Target, from a Desulfocurvibacter africanus response regulator with CheY-like receiver and winged-helix DNA-binding domains: MSDKPVCFVIEDEPIYVAIITEVLEKMNYQTVAAHSEKEAMSLLPRIDPALIVVDMHLHGRPRGLEIIRIIRGRSKRLGSVPIIGVSAADLCDLRPAGGNAEMNAFVSKLHLVQGLAEAVQKVA

Starting design, a 77-residue minibinder: GREELERRARRVFRRVERSPDRREVFEELEEILEESIEEYEEEEEEEEGGGYDYESMRYRRRQSYGAYNLFEELADQ

This is the structural model for those sequences.
């Protein structure tokens, strides 16, 4: 049984799941990945994540903020778990009403390797 | 499927960190990205409502460009 903290990764694009996984495993996390919103909701009750990474878009649709709100509402524990949003889009394009209070950090996919590592150090 | 594409992508990521020969690595990256698009299109055809919209395609193109940039930056170190 691994003693490593679990990061829950919600990302539909395999190349980005791979990149996120490699970065997090170097930082001593084990990862569990969901490739869709449906899979994420199915897996979440079975895991106890210490960190969550969410693509702000799944299958090209801007579902990330709503997914984060749903996760935060599941329990007091998940209400305080660090959540990092990642996106190939500008945060400005995602945030029409300043809804980013639910995530602890935002990382551009254009700078994902270093940016994710820095975000994890800040929030975890 | 996606799990196989993830395994291939992880191997490519690790090869870029260890290898100066970019041509072979970037050819494999291109194949992974192409196959990912094909699998996405097959899934959309199988789900109710079928198909995809222009904004979804635009986002996926930005993702592909981002992946190339990341691997180029890793290779340039």
């Amino acid at each position: 049984m691994s003693d490593k903290p679990v990061c829950f990764v919600i990302e539909d694009e395999p190349i980005y799941v791979a990149i996120i996984t490699e970065v997090l495993e170097k930082m001593n996390y084990q990862t569990v990945a969901a490739h869709s919103e449906k899979e994420a909701m199915s897996l979440l009750p079975r895991i106890d994540p210490a960190l969550i990474v969410v693509d702000m878009h799944l299958h090209g649709r801007p579902r990330g903020l709503e997914i984060i709100r749903i996760i935060r509402g599941r329990s007091k524990r998940l209400g305080s778990v660090p959540i990092i949003g990642v996106s190939a889009a500008d945060l400005c394009d995602l945030r029409p009403a300043g809804g980013n209070a639910e995530m602890n950090a935002f990382v551009s996919k254009l700078h994902l390797v270093q940016g994710l590592a820095e975000a994890v150090q800040k929030v975890a | 499927g996606r799990e196989e594409l993830e395994r291939r992508a992880r191997r490519v990521f690790r090869r870029v960190e260890r290898s100066p020969d970019r041509r072979e690595v970037f050819e494999e990256l291109e194949e992974i990205l192409e196959e990912s698009i094909e699998e996405y299109e097959e899934e959309e055809e199988e789900e109710e409502g079928g198909g995809y919209d222009y904004e979804s395609m635009r986002y996926r193109r930005r993702q592909s460009y981002g992946a190339y940039n990341l691997f180029e930056e890793l290779a340039d170190q």

The site centers on the target helix running from Pro14 to Lys26, where hydrophobic Ile15, Tyr16 and Ile19 lie near charged Glu22, Glu25 and Lys26. Around it are the target's Asp12, Glu13, His35, His59, Gly60 and the stretch from Leu110 to Gln114. All three binder helices reach this surface.

Every structure here is a computer model, and every verdict on binding is a prediction drawn from it, with nothing measured. Each round mutates the reference, meaning the best design so far.

Suppose Glu6Val and Leu70Ser were present. Would predicted binding be poorer? Yes, much poorer. In the starting design, Glu6 in helix 1 hydrogen-bonds to target His35 and rests against target Pro14 and Val17, while Leu70 in helix 3 touches target His111 and Leu112. Valine cannot make that hydrogen bond, and serine offers little hydrophobic surface. The variant finds no reliable placement, and either mutation could be responsible.

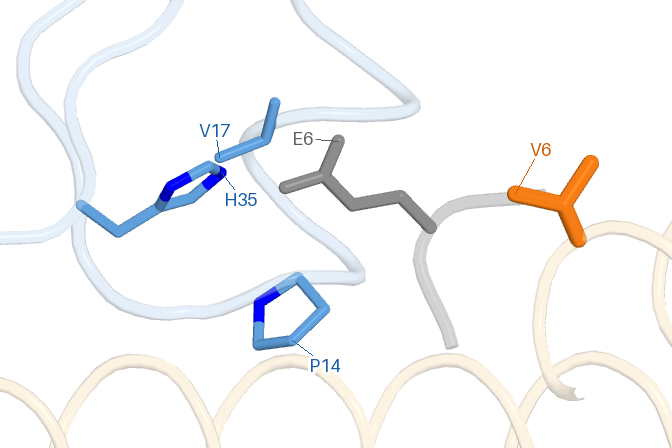
Glu6Val overlaid on the earlier pose near target Pro14, Val17 and His35, with the old side chain gray, the new one orange and target residues blue. These views use one predicted model apiece and draw its polar contacts as dashes; the discussion ignores those that don't recur across predictions.

Is the Glu6Ala and Glu17Arg variant worth synthesizing for tighter binding? No, it is predicted to bind worse. Ala6 keeps the packing against target Pro14 and Val17 but loses the bond to target His35. Farther along helix 1, Glu17 forms a salt bridge with target Lys26, whereas arginine sets positive charge against positive. Both changes plausibly cost something.

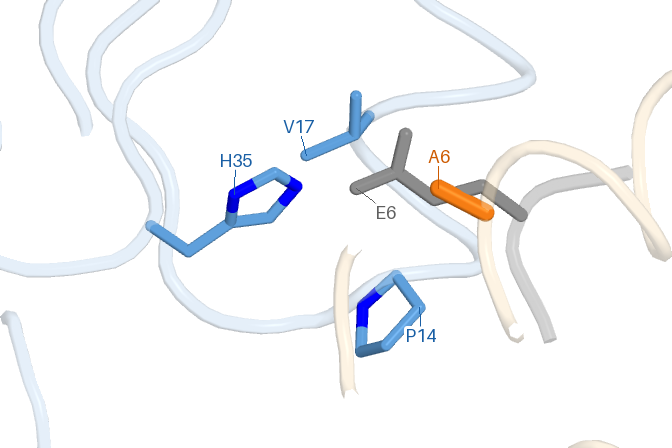
Glu6Ala with target Pro14, Val17 and His35.

Is Gln63His a predicted gain or loss for binding? Seemingly a large loss. Gln63, in helix 3, lies against target Tyr16, bonds to it through the backbone and also hydrogen-bonds to target Lys109. With histidine, the model cannot settle on a pose. A rigid ring may fit poorly where a slender, flexible side chain sits.

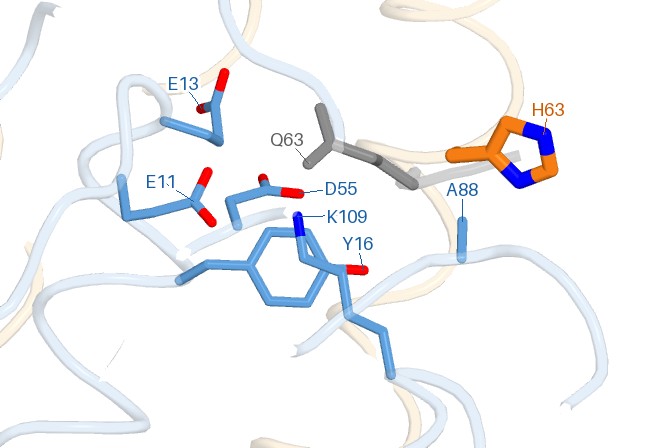
Gln63His with target residues including Glu13, Tyr16 and Lys109.

Compare the variant carrying Leu33Arg, Leu70Ile and Glu73Gln with the reference: which is expected to bind more tightly? The reference. Leu33 in helix 2 covers target Ile15, a hydrophobic partner ill suited to arginine. In helix 3, isoleucine changes the shape offered to target His111 and Leu112, and Glu73 only grazes target Leu110. No dependable pose emerges, and the three effects cannot be separated.

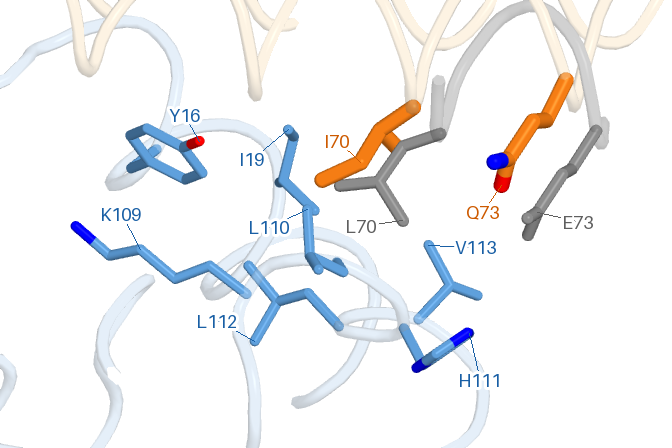
Leu70Ile and Glu73Gln with target residues including Leu110, His111 and Leu112.

Suppose Phe13Tyr were present. Would the modeled binder be poorer? No, about as good as before. Phe13, in helix 1, presses against target Ile19, Glu22 and Val113. Tyrosine keeps the ring and the contacts with target Ile19 and Glu22, but loses target Val113. Its hydroxyl seems tolerated in this pose without adding anything, so the starting design remains the reference.

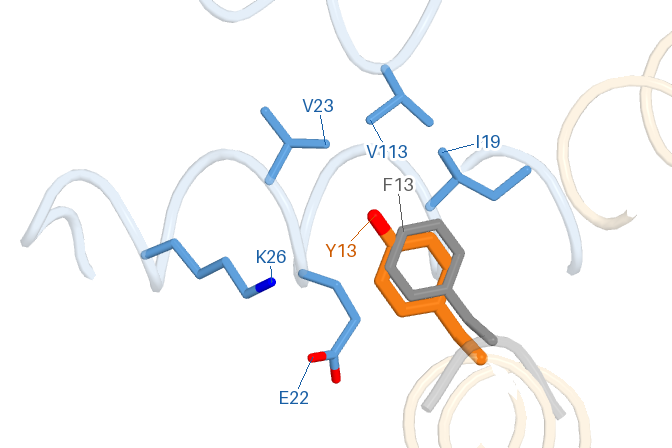
Phe13Tyr with target residues including Ile19, Glu22 and Val113.

Is a variant with Arg11Ser, Tyr59Arg and Leu70Ala worth making? Yes, it is predicted to bind better. Position 11 in helix 1 has no lasting target contact either way. Tyr59 in helix 3 hydrogen-bonds to target Asp55 and the backbone of target Ala88, while arginine merely brushes target His59 and Gly60. The smaller Ala70 meets target Ile19 in place of His111 and Leu112.

The binder also shifts, bringing its Phe13 onto target Ile15, its Arg62 against target Asp90 and its Asn69 into a hydrogen bond with the backbone of target Leu110. This new seating may outweigh the lost contacts, though no single mutation can take the credit. All three carry forward in the new reference.

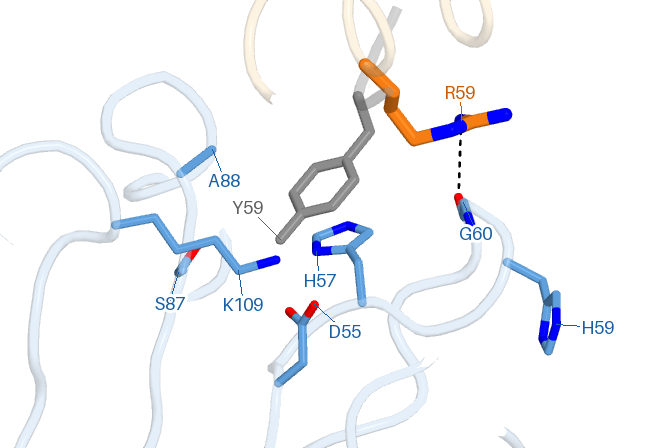
Tyr59Arg with target residues including Asp55, His59, Gly60 and Ala88.

Would you call Arg2Ala, Leu5Tyr and Asn69Lys together a gain or a loss? A large predicted loss. At the start of helix 1, Arg2 and Leu5 both lean on target Pro14, and Arg2 also reaches target His35. Alanine removes that reach, tyrosine adds bulk, and lysine in helix 3 may not reproduce the bond from Asn69 to the backbone of target Leu110. Any of these could explain why the pose becomes uncertain.

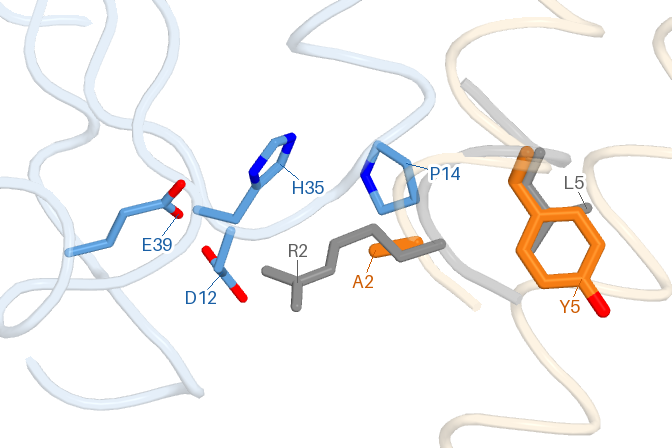
Arg2Ala and Leu5Tyr with target Asp12, Pro14, His35 and Glu39.

Which should bind more tightly in the model, the reference or a variant with Arg2His and Gly66Pro? The reference, by far. Histidine is shorter than the arginine that reaches target Pro14 and His35. Gly66 makes a backbone hydrogen bond to target Tyr16, and proline, lacking an amide hydrogen, tends to distort a helix such as helix 3. No convincing complex forms, and neither mutation can be singled out.

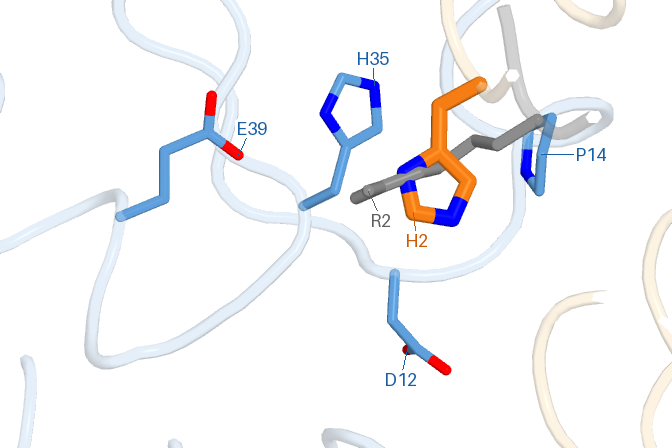
Arg2His with target Asp12, Pro14, His35 and Glu39.

Suppose Glu6Thr were present. Would computed binding weaken? Yes, it would. Threonine still touches target Val17 and picks up target Ala18, but gives up target Pro14 and the hydrogen bond to target His35. The binder's Arg2 loses its contact with that histidine too. A short, branched side chain probably cannot stand in for glutamate's reach.

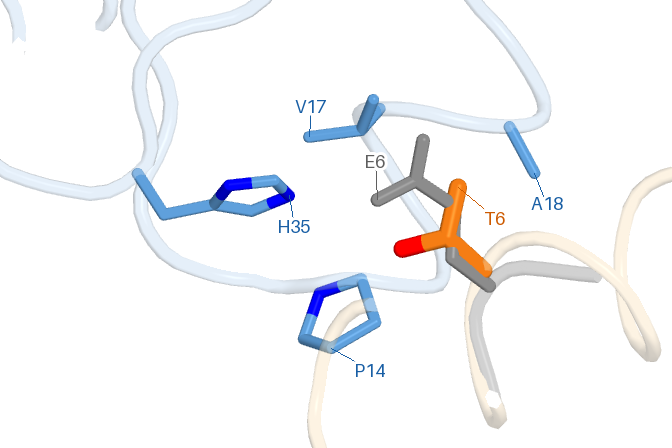
Glu6Thr with target Pro14, Val17, Ala18 and His35.

Does a variant with Arg10Asn, Phe13Leu and Arg59Leu merit synthesis? No, its predicted binding is worse. Arg10 in helix 1 lies along target Ala18 and Thr21 and forms salt bridges with target Glu22 and Glu25. Neutral asparagine keeps only the Ala18 contact. Leu13 trades target Ile15 for Ala18, while Leu59 gains packing against target His57, Ala88 and Ala89. The lost salt bridges are a natural suspect, but they are not tested alone.

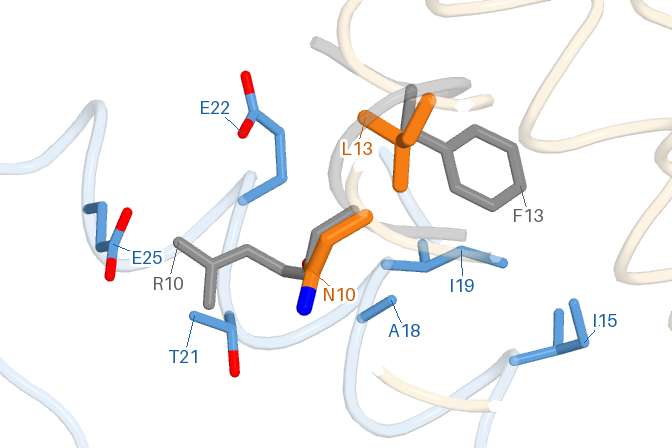
Phe13Leu and Arg10Asn with target residues including Ile15, Ile19, Glu22 and Glu25.

In your view, is Phe13Leu by itself a gain or a loss? A loss, the model suggests. Leucine again holds target Ile19 and exchanges target Ile15 for Ala18. The binder's Glu17 ends up near the like-charged target Glu22, and its Glu73 loses a bond to the backbone of target Val113. Hydrophobicity alone seems insufficient, with the broad ring probably fitting better. This mutation could also account for the previous round's decline.

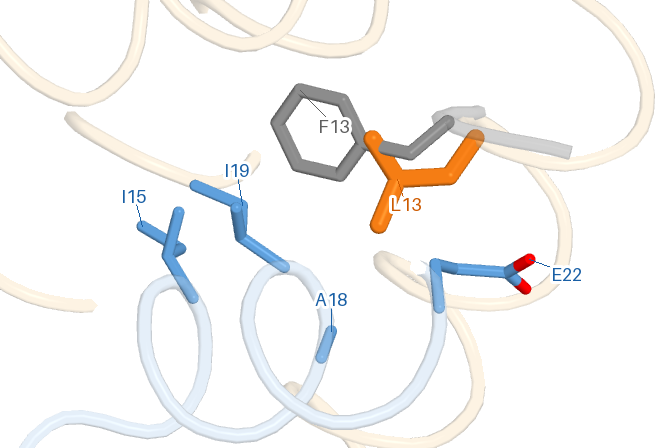
Phe13Leu with target Ile15, Ala18, Ile19 and Glu22.

Compare the Leu74Glu variant with the reference: which has the tighter predicted binding? The reference, by a wide margin. Leu74, toward the end of helix 3, makes a hydrophobic contact with target Val113. Glutamate puts a charge there, and the binder no longer docks reliably. The likely cost is stripping water from a carboxylate beside a nonpolar partner.

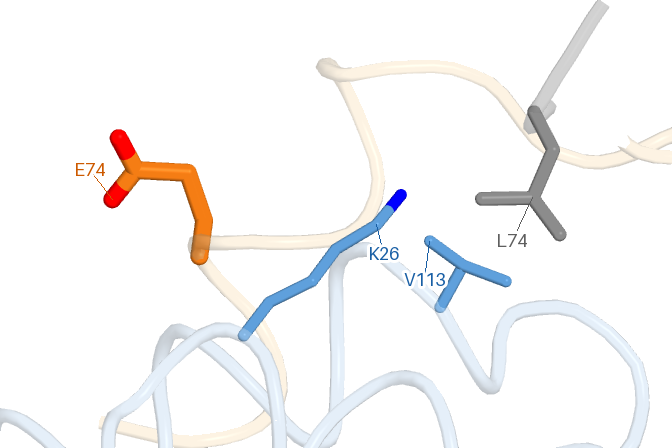
Leu74Glu overlaid on the earlier pose, with target Lys26 and Val113.

Suppose Glu6Asp were present. Would you expect a poorer binder? Yes, a far poorer one is predicted. Aspartate keeps the charge but is one carbon shorter, and the model yields no trustworthy pose. It may fall short of target His35 and pack less well against target Pro14 and Val17, and it also favors helices less. Together with the threonine result, this suggests that length matters here.

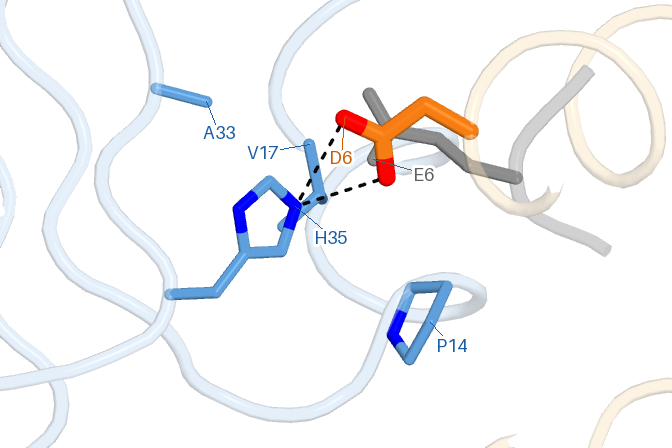
Glu6Asp with target Pro14, Val17, Ala33 and His35.

Is the Ile32Glu and Gln63Glu variant worth synthesizing? Yes, the prediction is for tighter binding. Ile32 in helix 2 touches target Ile15, while glutamate there has no consistent partner. Glu63 gives up glutamine's contacts with target Tyr16 and sits near the negative target Asp12. Neither local change explains a gain.

The pose moves, however. The binder's Leu5 now reaches target Ile15, and its Phe13 leaves that residue to regain target Glu22 and Val113. The benefit may lie in this rearrangement, and both mutations enter the reference together.

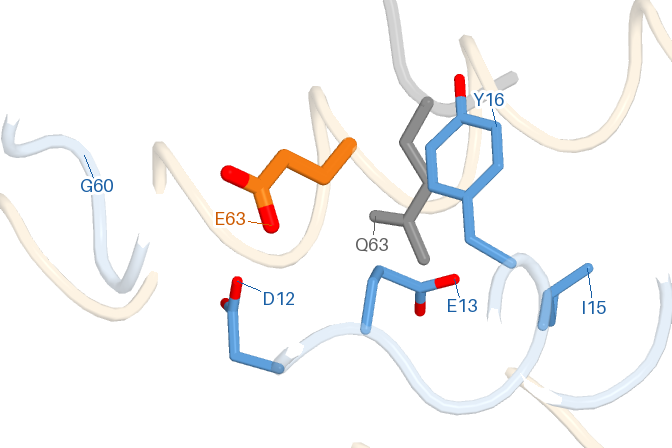
Gln63Glu with target residues including Asp12, Glu13 and Tyr16.

Do Arg10Val and Tyr40Phe amount to a gain or a loss? A large loss in predicted binding. Val10 still touches target Ala18 and Glu22 but cannot form the salt bridges to target Glu22 and Glu25. In helix 2, Phe40 rests on target Pro14 just as tyrosine does. The contacts therefore point toward the missing arginine, as with Arg10Asn, although both mutations come with others.

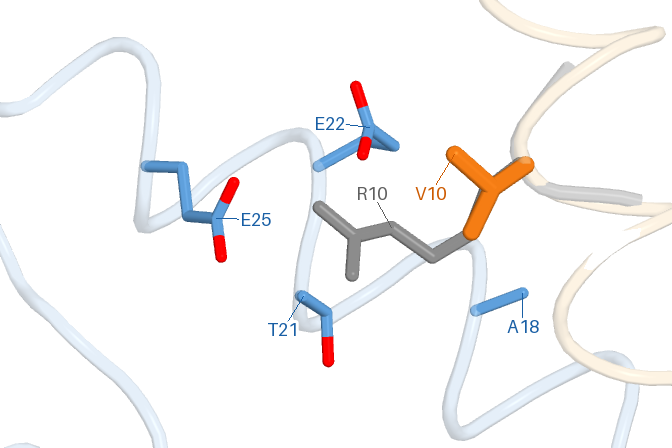
Arg10Val with target Ala18, Thr21, Glu22 and Glu25.

Compare Phe13Tyr, made on the present reference, with that reference: which is modeled to bind more tightly? The reference, and by a lot. Phe13 touches target Ile19, Glu22 and Val113, and the tyrosine variant has no secure pose. The same mutation is about neutral in the starting design, where Phe13 has the same partners, so these contacts do not explain the difference. Perhaps the shifted binder leaves less room for a hydroxyl.

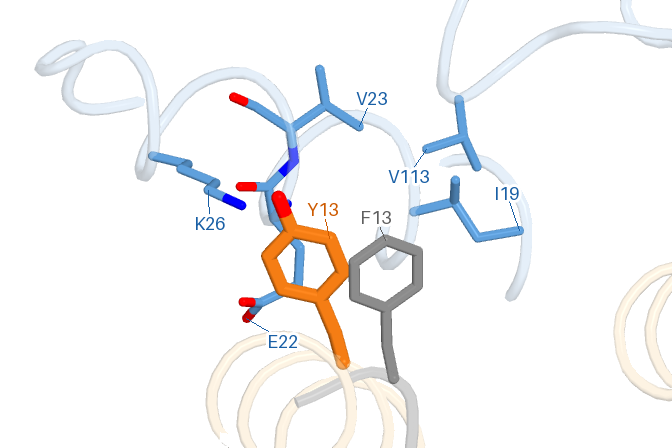
Phe13Tyr overlaid on the earlier pose, with target residues including Ile19, Glu22 and Val113.

Suppose Phe13Asn were present. Would predicted binding suffer? Yes, severely. A small polar amide replaces the ring that spans target Ile19 and Val113, and the model cannot place the binder with confidence. Asparagine probably leaves this hydrophobic patch poorly covered.

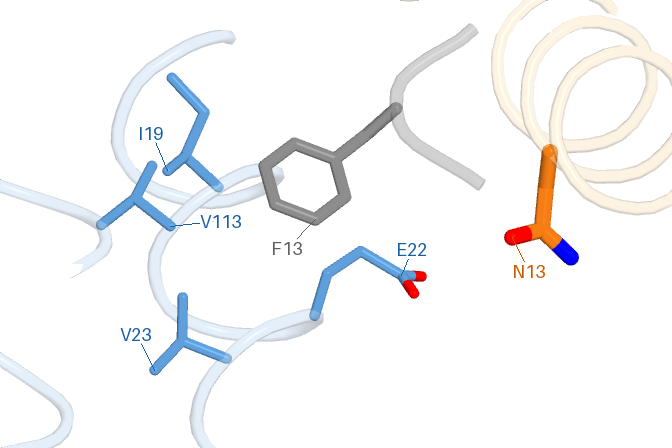
Phe13Asn overlaid on the earlier pose, with target Ile19, Glu22, Val23 and Val113.

Would a variant with Arg2Trp and Leu5Met repay synthesis? No, it is expected to bind far worse. Arg2 now hydrogen-bonds to the backbone of target Asp12 besides touching target Pro14 and His35, and Leu5 sits against target Pro14 and Ile15. Tryptophan is bulky and uncharged, while methionine stays hydrophobic but changes shape. The pose becomes unreliable, as with every variant altering Arg2, though that residue is never changed alone.

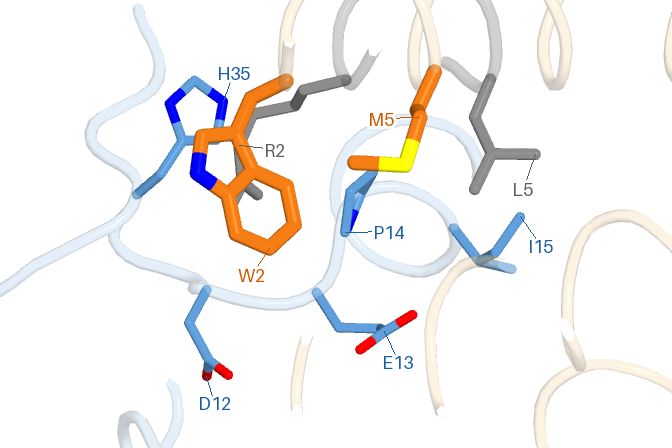
Arg2Trp and Leu5Met with target residues including Asp12, Pro14, Ile15 and His35.

Would you judge Glu41Leu a gain or a loss? A gain, by the prediction. Position 41 in helix 2 has no persistent target contact with either side chain. Elsewhere, the binder's Glu63 comes near the like-charged target Glu13, and its Gly66 loses the backbone bond to target Tyr16, so the contacts do not account for the improvement. Leucine might steady the helix, or help by removing a charge from a very acidic stretch. The mutation is kept.

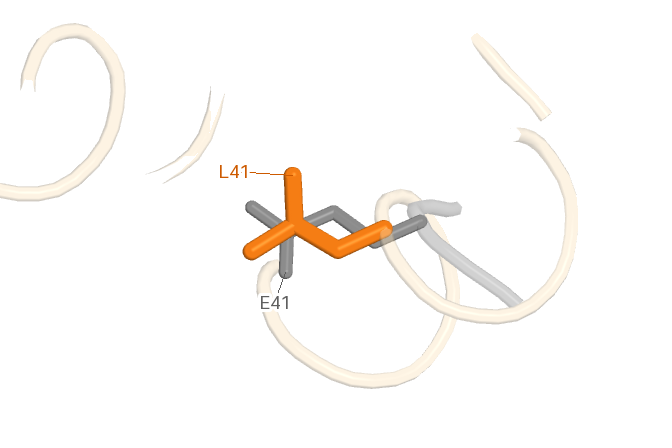
Glu41Leu, with no target residue close enough to be drawn.

The best design overall carries Arg11Ser, Ile32Glu, Glu41Leu, Tyr59Arg, Gln63Glu and Leu70Ala. It has a confidently modeled interface and is predicted to bind far better than the starting design.

Final design: GREELERRARSVFRRVERSPDRREVFEELEEELEESIEEYLEEEEEEEGGGYDYESMRRRRRESYGAYNAFEELADQ

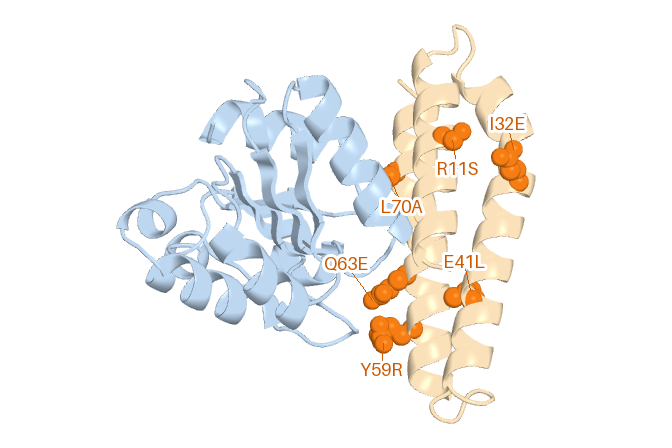
The final complex, with the target pale blue, the binder pale orange and side chains that differ from the start as orange spheres.

For this target, the predictions favor a binder that covers the hydrophobic surface and pairs with the charges beside it. Single mutations give the firmest guidance: phenylalanine at binder position 13 against target Ile19 and Val113, hydrophobic leucine at 74, and full-length glutamate at 6. That glutamate ends up against target Val17 and Ala18 without its bond to target His35, so the bond may be only part of its value.

Combined mutations give softer support to Arg10 facing target Glu22 and Glu25, Glu17 facing target Lys26, and Arg2 and Leu5 around target Pro14. In helix 3, small Ala67 and Ala70 sit close against the target's Ile15, Tyr16 and Ile19 patch.

The predictions argue against shortening position 6, shrinking or adding polarity to position 13, putting histidine at 63 and putting glutamate at 74. The gains come with a shifted pose or from a position outside the interface, so they favor judging each mutation within the whole design and checking it again whenever the pose moves.